# Fitting a minibinder to a cobalamin adenosyltransferase-like protein

The target is a cobalamin adenosyltransferase-like domain-containing protein from unclassified Candidatus Epulonipiscium, and the sequence here may be one domain of it. The site is formed by loops, one near the middle of the chain and one at its C-terminal end.

Target sequence: MYRSKYEAYSFLTEDPKKTLACDFEILSDEVASKIGFLASNVKNIELHNELKFITEMVYHLNPTLRTFLSVTQEEVNELLKYHDKLKSFTAGRCEMFVLPFGSRNATYSHIVRNSFKSLSRIAYAEERMGHSVPDLLHDILGILSNYFFYLSLYFNMTQDIDEIPFVSRNYFL

Starting binder, 70 residues: SSEERARAEKEARAYRRRAASWREALGQVYDILEELEGSGDEERIAFYEDQARKYRAMIRRAERKVRELQ

Predicted starting complex, target first:
């Protein structure tokens, strides 16, 4: 297999039938970039610093499937504090399925939310291949996905935009 | 104060808009439950009954907020 002389990332040729560590690394790097894009459009310094904290956490999650989970319980507790604060701020808004519509920042928060679901899918697929995956990794990815759901509600709240409820005809679980 | 009244009225309008949107969604849930009536699909019926319960709760909370702001 030819490997490009311009490629600095040595794991890019890794066989995805053997491990998804590379796929997780590439996707989590993309997710960090998406959060950086979102943060560049946030003027509130407190929220901007929250997103910086989360971006750093994502880069600590990045090598987990290849190495180990280095995110500490204290960092998880801080993330939960931010998650719970957003949930509280957005109480009284739609808690059901919604169309991913709203302000520019709200719609992008849904893109990030879904990206964390994709990371969760990869982590479960790695585990199904017979590799050890920390249970806490699954929890952190779930919290992050939920955080960006509430962040979408927060952005709509600050711009006085209501969510559009979605009633699924197919979903029954 | 007139400023407090204006803020309360704006907030009440927002809750009324949300409740109206949720009532439309609830109507869709009831339409699905009508289609499932007598089907024997207990799992889907239970799912949509739960959906209806959640929408009713959100609507009630919004309507309570409107009354508190009046």
């Amino acid at each position: 297999m030819y490997r490009s002389k311009y490629e600095a990332y040595s794991f890019l040729t890794e066989d995805p039938k053997k491990t998804l560590a590379c796929d997780f690394e590439i996707l989590s790097d993309e997710v960090a970039s998406k959060i950086g894009f979102l943060a560049s459009n946030v003027k509130n310094i407190e929220l901007h610093n929250e997103l910086k904290f989360i971006t750093e956490m994502v880069y600590h999650l990045n090598p987990t499937l290849r190495t180990f989970l280095s995110v500490t319980q204290e960092e998880v507790n801080e993330l939960l504090k931010y998650h719970d604060k957003l949930k509280s701020f957005t109480a009284g808004r739609c808690e059901m399925f919604v169309l991913p519509f709203g302000s520019r920042n709200a719609t992008y928060s849904h893109i990030v939310r879904n990206s964390f679901k994709s990371l969760s899918r990869i982590a479960y697929a790695e585990e199904r291949m017979g590799h050890s995956v920390p249970d806490l990794l699954h929890d952190i990815l779930g919290i992050l996905s939920n955080y960006f759901f509430y962040l979408s509600l927060y952005f709509n709240m600050t711009q006085d935009i209501d969510e559009i409820p979605f009633v699924s005809r197919n979903y029954f679980l | 104060s007139s400023e407090e009244r204006a803020r309360a009225e704006k907030e009440a309008r927002a809750y009324r808009r949300r409740a109206a949107s949720w009532r439309e969604a609830l109507g869709q849930v009831y339409d699905i439950l009508e289609e499932l009536e007598g089907s024997g699909d207990e799992e889907r019926i239970a799912f949509y009954e739960d959906q209806a319960r959640k929408y009713r709760a959100m609507i009630r909370r919004a309507e309570r907020k409107v009354r508190e702001l009046q």

The target's loops span A91 to M96 and D160 to L173, offering nonpolar side chains, charged groups and exposed backbone. Two binder helices face them. In what follows, residues numbered above 70 belong to the target and the rest to the binder.

All structures and effects on binding are computed predictions, not measurements. Each step makes replacements in the working design, the best one so far, and is compared with it.

## 1. I32D/R44L

Problem: I32, on helix 1, rests against target R169. R44, on helix 2, hydrogen-bonds to the R169 backbone and touches F172. With I32D/R44L, does the binder hold on any differently?

Solution: Yes, its predicted hold weakens, so the start remains the working design. D32 only grazes the loop, L44 meets Y171 instead, and Y48 also loses its hydrogen bond to R169. Poorer anchoring around R169 is a likely cause.

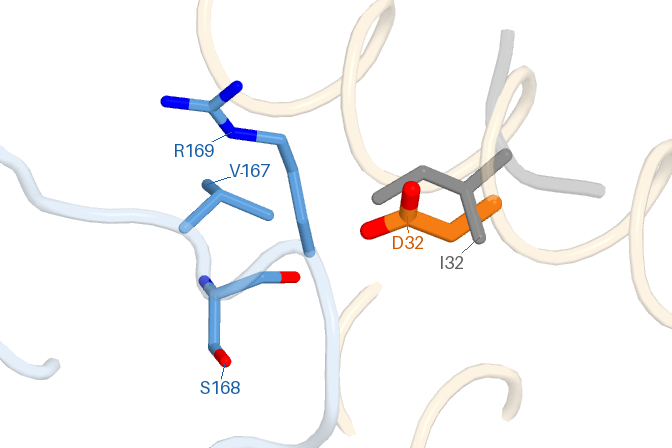
I32D, with the old side chain gray, the new one orange, and target V167, S168 and R169 blue. Throughout, dashed lines are the polar contacts of just the one model drawn; only those that persist from model to model count as bonds in the text.

## 2. S2G/W22Y/S39T

Problem: W22, on helix 1, lies against target R93, C94 and P165, while S2 and loop residue S39 make no lasting contact. Does S2G/W22Y/S39T raise, lower or preserve binding?

Solution: It lowers predicted binding and is set aside. Y22 keeps only P165, which S21 now touches too, and R18 loses its hydrogen bond to G92. Position 22 is the natural suspect, though it is not changed alone.

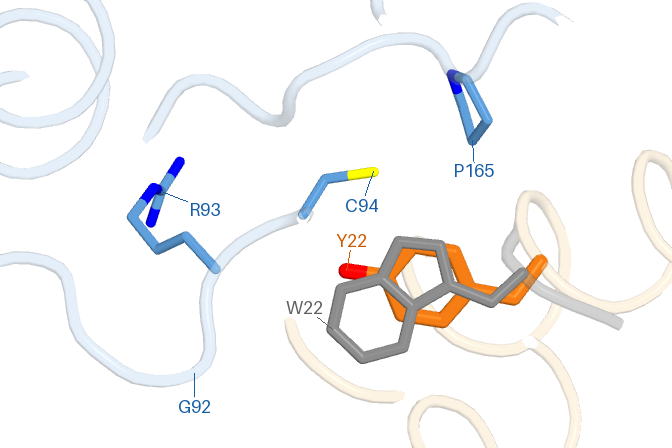
W22Y beside target G92, R93, C94 and P165.

## 3. F47L/Y55L

Problem: On helix 2, F47 covers target Y171, F172 and L173, and Y55 covers M96, P165 and V167. Would you keep F47L/Y55L or drop it?

Solution: Drop it; modelled binding suffers. L47 no longer reaches L173, and L55 retains only M96. Leucine is nonpolar, but probably too small to span the surfaces these rings cover.

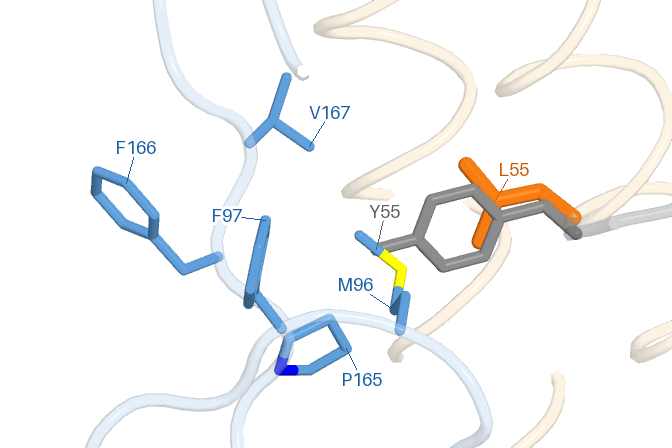
Y55L with target M96, P165 and V167.

## 4. R18Y/S21W/K54W

Problem: R18 forms a salt bridge with target D162 and a hydrogen bond to the G92 backbone, despite lying near the positive R93. S21 skims E163 and P165, and K54 touches M96. Would R18Y/S21W/K54W bind less or more avidly?

Solution: Far less avidly, by prediction, so it is dropped. The binder cannot be placed reliably, leaving no new contacts to read. Lost charge pairing and crowding by the tryptophans are both plausible causes.

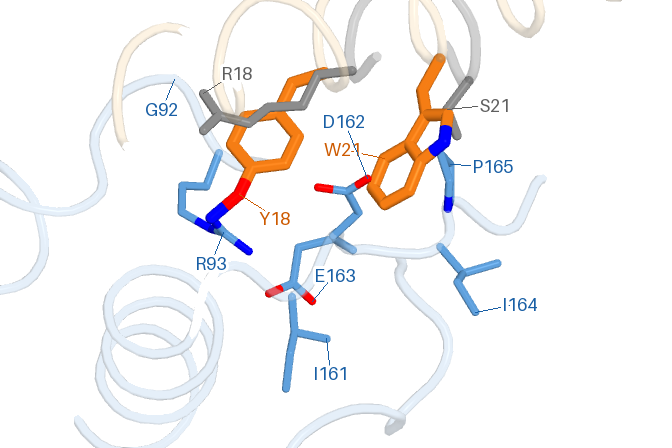
R18Y and S21W near target G92, R93, D162, E163 and P165.

## 5. E43R/Y55W

Problem: E43, on helix 2, just brushes target F172, while Y55 sits against M96, P165 and V167. What would you expect E43R/Y55W to do to binding strength?

Solution: It is predicted to strengthen it, and this becomes the working design. R43 still only brushes F172, while W55 contacts C94, M96 and P165. The broader indole ring may fit better between the target's loops, though R43 could contribute. The gain comes despite the loss of R61's salt bridge to E95.

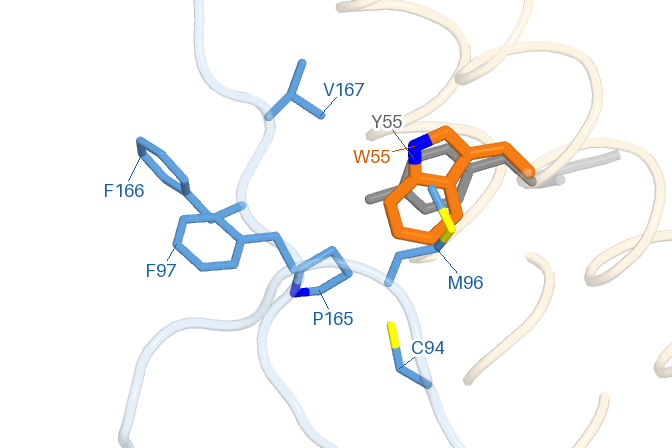
Y55W among target C94, M96, P165 and V167.

## 6. W22Y/Q28K

Problem: W22 now lies against target R93 and C94, and Q28, farther along helix 1, meets V167. Is there any binding penalty from W22Y/Q28K?

Solution: Yes, a predicted penalty, so neither is kept. Y22 contacts C94 and P165, and K28 stays on V167, but Y15 and R18 lose their contacts with G92. Tyrosine at 22 again accompanies a decline, suggesting that it suits this spot poorly.

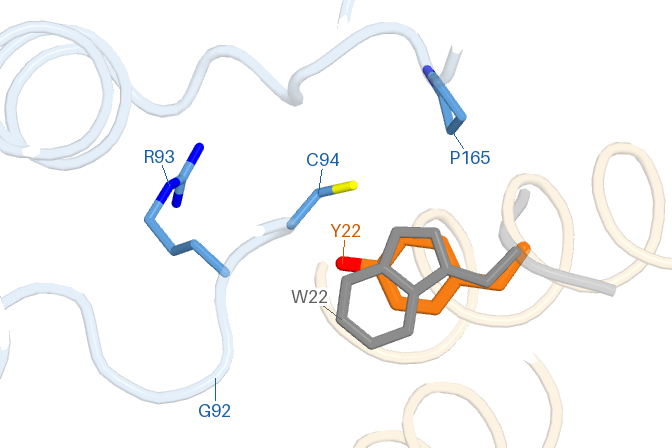
W22Y with target G92, R93, C94 and P165.

## 7. I32M/R44K/M58L

Problem: I32 touches target R169, R44 engages the R169 backbone and F172, and M58, on helix 2, lies across C94 and M96. Does swapping in I32M/R44K/M58L change the binder's hold?

Solution: Yes, the modelled hold loosens, and the variant is discarded. M32 and K44 make no stable contact, and L58 keeps only M96. Even conservative replacements alter shape: lysine preserves the charge but may lack the reach and hydrogen-bonding geometry of arginine.

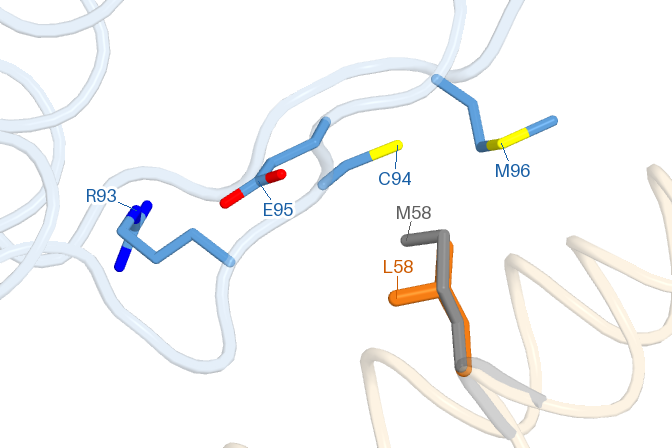
M58L beside target R93, C94, E95 and M96.

## 8. Y15W/W22V

Problem: Y15, on helix 1, leans on target G92, and W22 on R93 and C94. Is binding raised, lowered or preserved by Y15W/W22V?

Solution: Predicted binding is sharply lowered, and the working design stands. No trustworthy bound arrangement emerges. Valine is short and a poor helix former, so it may fail to replace a ring at 22, although W15 could also be responsible.

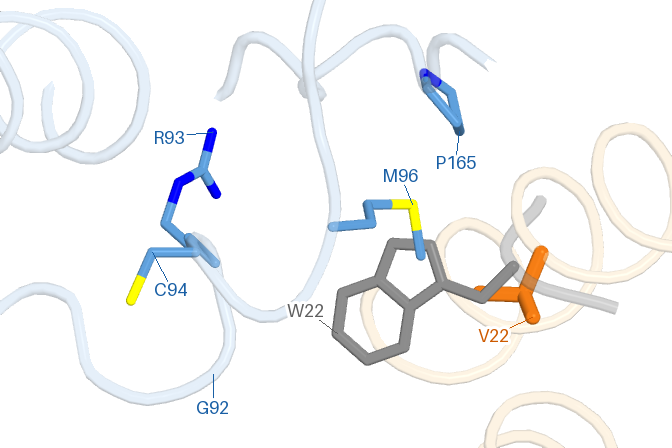
W22V near target R93, C94, M96 and P165.

## 9. W22Q/A25W

Problem: W22 contacts target R93 and C94. A turn along the helix, A25 lightly touches P165 and V167. Should W22Q/A25W be kept or dropped?

Solution: Dropped; computed binding suffers badly, and the binder's position becomes uncertain. Glutamine removes a broad nonpolar face, while tryptophan may be too large for the space at 25.

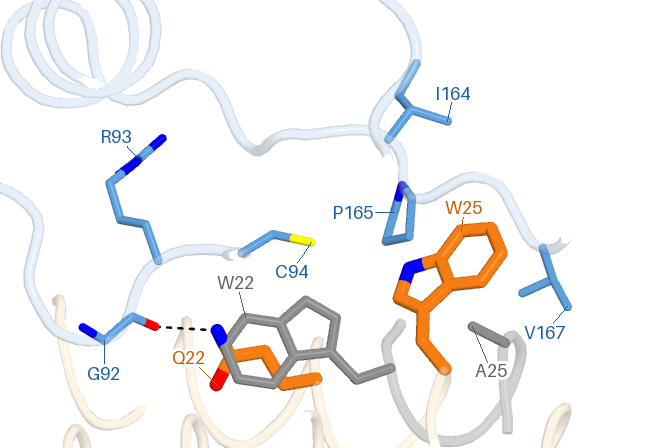
W22Q and A25W with target R93, C94, P165 and V167.

## 10. R18I/F47L

Problem: R18 pairs with target D162 and bonds to the G92 backbone, while F47 rests on Y171 and F172. Does R18I/F47L bind less or more avidly than the working design?

Solution: It is expected to bind much less avidly and is rejected. There is no dependable model of its contacts, but removing a salt bridge and a ring could loosen both ends of the interface at once.

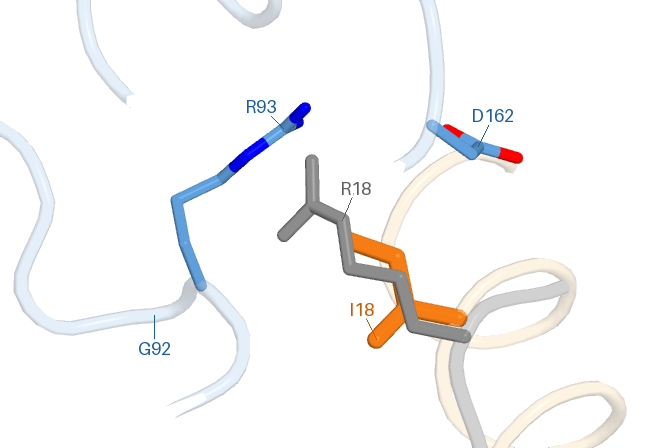
R18I beside target G92, R93 and D162.

## 11. Y15F/I32Y

Problem: Y15 touches target G92, and I32 touches R169. What, if anything, should Y15F/I32Y do to binding strength?

Solution: Weaken it, according to the prediction, so it is left behind. F15 keeps G92, Y32 reaches V167 as well as R169, and R44 gains contact with Y171. These added contacts do not explain the decline.

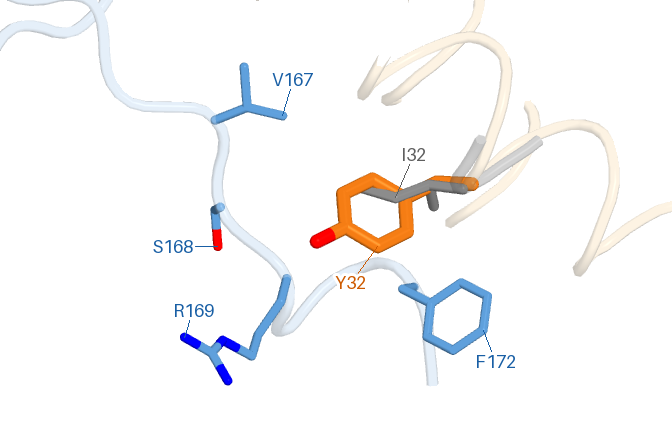
I32Y with target V167, S168, R169 and F172.

## 12. Y15W/Q28F/F47L

Problem: Y15 meets target G92, Q28 meets V167, and F47 meets Y171 and F172. Does Y15W/Q28F/F47L carry a binding penalty?

Solution: Yes, a large predicted one, and it is dropped. W15 and F28 keep the same partners, but L47 loses steady contact, R44 slips off F172, and R18's bond to G92 disappears. A poorer fit to the target's aromatic tail probably contributes.

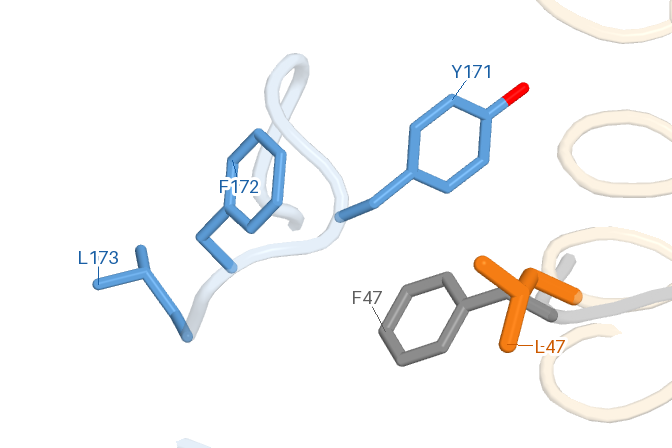
F47L facing target Y171, F172 and L173.

## 13. F47Y/W55Y/M58E

Problem: F47 lies on target Y171 and F172. W55 and M58 share C94 and M96, and W55 also reaches P165. Would the binder hold on differently with F47Y/W55Y/M58E?

Solution: Yes, its predicted hold is far weaker, with no reliable placement, so none is adopted. Since the starting design accommodates Y55, suspicion falls more on the charge of E58 beside a nonpolar patch, or on the added hydroxyl at 47.

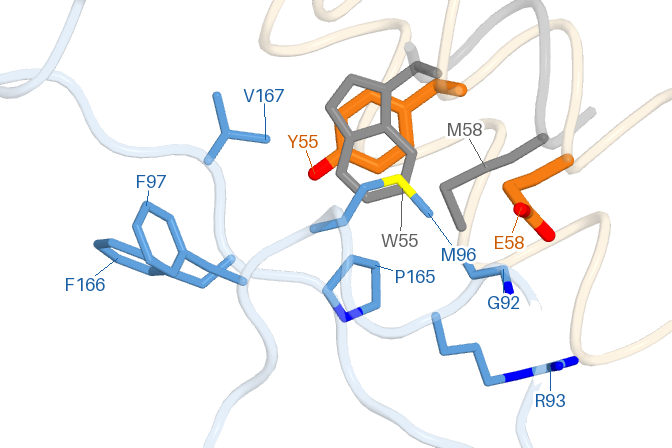
W55Y and M58E near target R93, M96, P165 and V167.

## 14. Y15D/I32L/R43M

Problem: Y15 contacts target G92, I32 contacts R169, and R43 grazes F172. Will Y15D/I32L/R43M raise, lower or preserve binding?

Solution: It lowers computed binding and is not carried forward. L32 keeps R169 and M43 settles against F172, but D15 leaves G92 and Y48 sits less snugly on S168 and R169. Trading a ring for a short acid at 15 may be part of the cost.

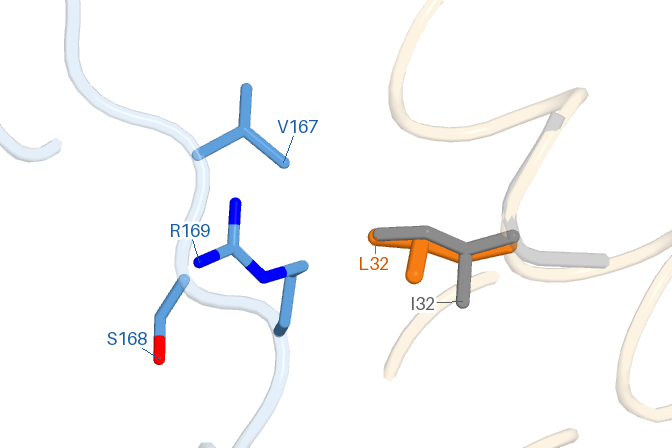
I32L beside target V167, S168 and R169.

## 15. A25V/M58P

Problem: A25 sits just within reach of target P165 and V167, and M58 covers C94 and M96. Is A25V/M58P one to keep or drop?

Solution: Drop it; predicted binding falls steeply, and the bound arrangement is unresolved. Proline lacks the backbone NH that a helix uses for hydrogen bonding and likely distorts helix 2. Valine may also crowd position 25.

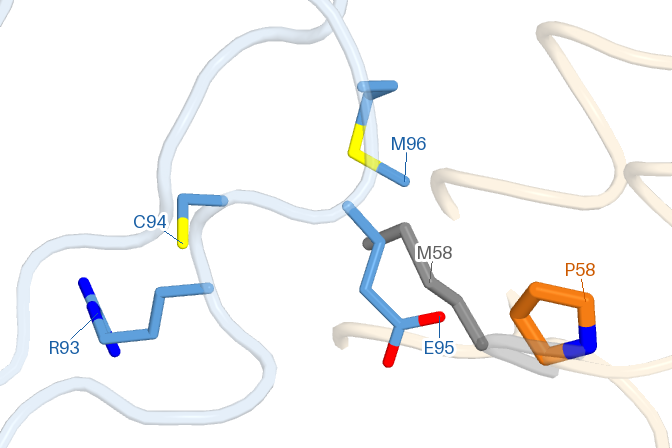
M58P with target R93, C94, E95 and M96.

## 16. R18I/F47A/Y48H

Problem: R18 engages target G92 and D162, F47 covers Y171 and F172, and its neighbour Y48 hydrogen-bonds to the backbone from S168 to Y171. Would you expect R18I/F47A/Y48H to bind less or more avidly?

Solution: Far less avidly in the model, so it is rejected. I18 makes no lasting contact, A47 scarcely reaches the target, and H48 bonds only to S168 and R169. R17's salt bridge to D160 also goes. These losses probably add up.

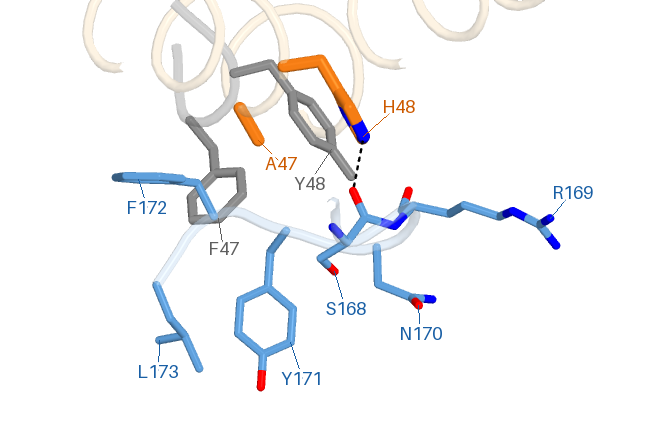
Y48H and F47A along target S168 to L173.

## 17. F47W/R61Y

Problem: F47 rests on target Y171 and F172, while R61, late in helix 2, has no steady partner. Is there any binding penalty from F47W/R61Y?

Solution: None; the prediction is a bonus, and both enter the working design. W47 covers Y171, F172 and L173 and hydrogen-bonds to the Y171 backbone, while Y61 lies against G92. Tryptophan offers a wide face and an NH donor, and glycine leaves its backbone open to a ring. Either could outweigh Y48's looser fit against S168 and R169.

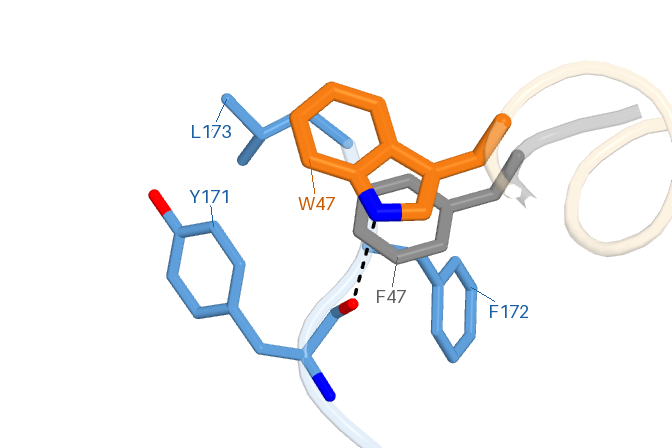
F47W facing target Y171, F172 and L173.

## 18. A14G/Y15F/W22F

Problem: On helix 1, A14 skims target D162, Y15 touches G92, and W22 touches R93 and C94. If we swap in A14G/Y15F/W22F, does the hold change?

Solution: Yes, the binder is predicted to hold on better, and all three are kept. G14 has no steady contact, F15 grazes A91 and G92, and F22 retains C94. R18 loses its bond to G92, but Q51 regains M96 and Y61 reaches A91. Smaller side chains may let helix 2 settle closer, though no single replacement can be credited.

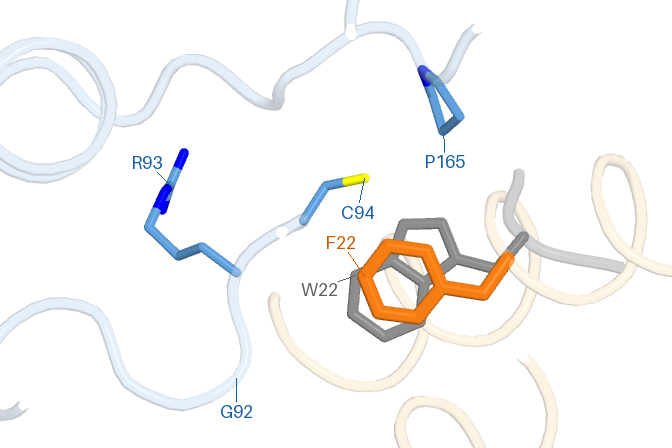
W22F beside target G92, R93, C94 and P165.

## The resulting design

The best design overall comes from step 18 and carries A14G/Y15F/W22F/E43R/F47W/Y55W/R61Y. Its predicted binding is far better than the start's, and its interface is modelled with confidence.

Final sequence: SSEERARAEKEARGFRRRAASFREALGQVYDILEELEGSGDERRIAWYEDQARKWRAMIRYAERKVRELQ

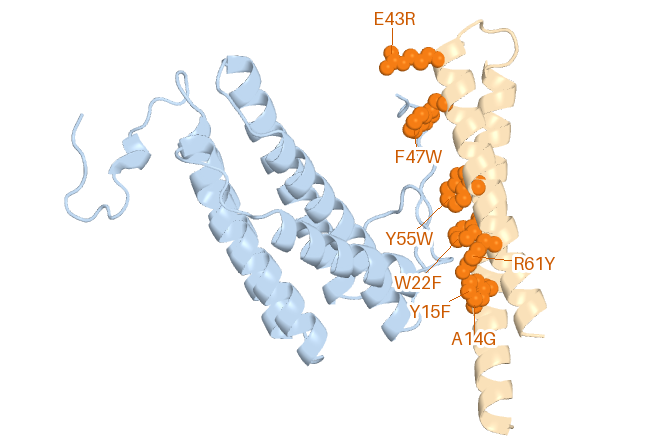
The whole final complex, with the target pale blue, the binder pale orange, and side chains that differ from the start as orange spheres.

## What this target wants from a binder

Because the replacements come in groups, preferences at single positions are inferences. The predictions favor large aromatics on binder helix 2: W47 against target Y171 to L173, W55 between C94, M96 and P165, and Y61 over A91 and G92. They also favor keeping R44 and Y48 to hydrogen-bond with the backbone around R169, and flexible, nonpolar M58 against C94 and M96.

On helix 1, they favor R17 and R18 opposite the acidic D160 and D162, while R18's bond to G92 appears dispensable. Q28 and V29 cover V167, and isoleucine remains the choice at 32, against R169. Position 22 fares best with phenylalanine or tryptophan.

The predictions disfavor variants with leucine or alanine in place of the helix 2 rings, with tyrosine, valine or glutamine at 22, or without arginine at 18 or 44. They also argue against added bulk at 25 and against an acid or proline at 58.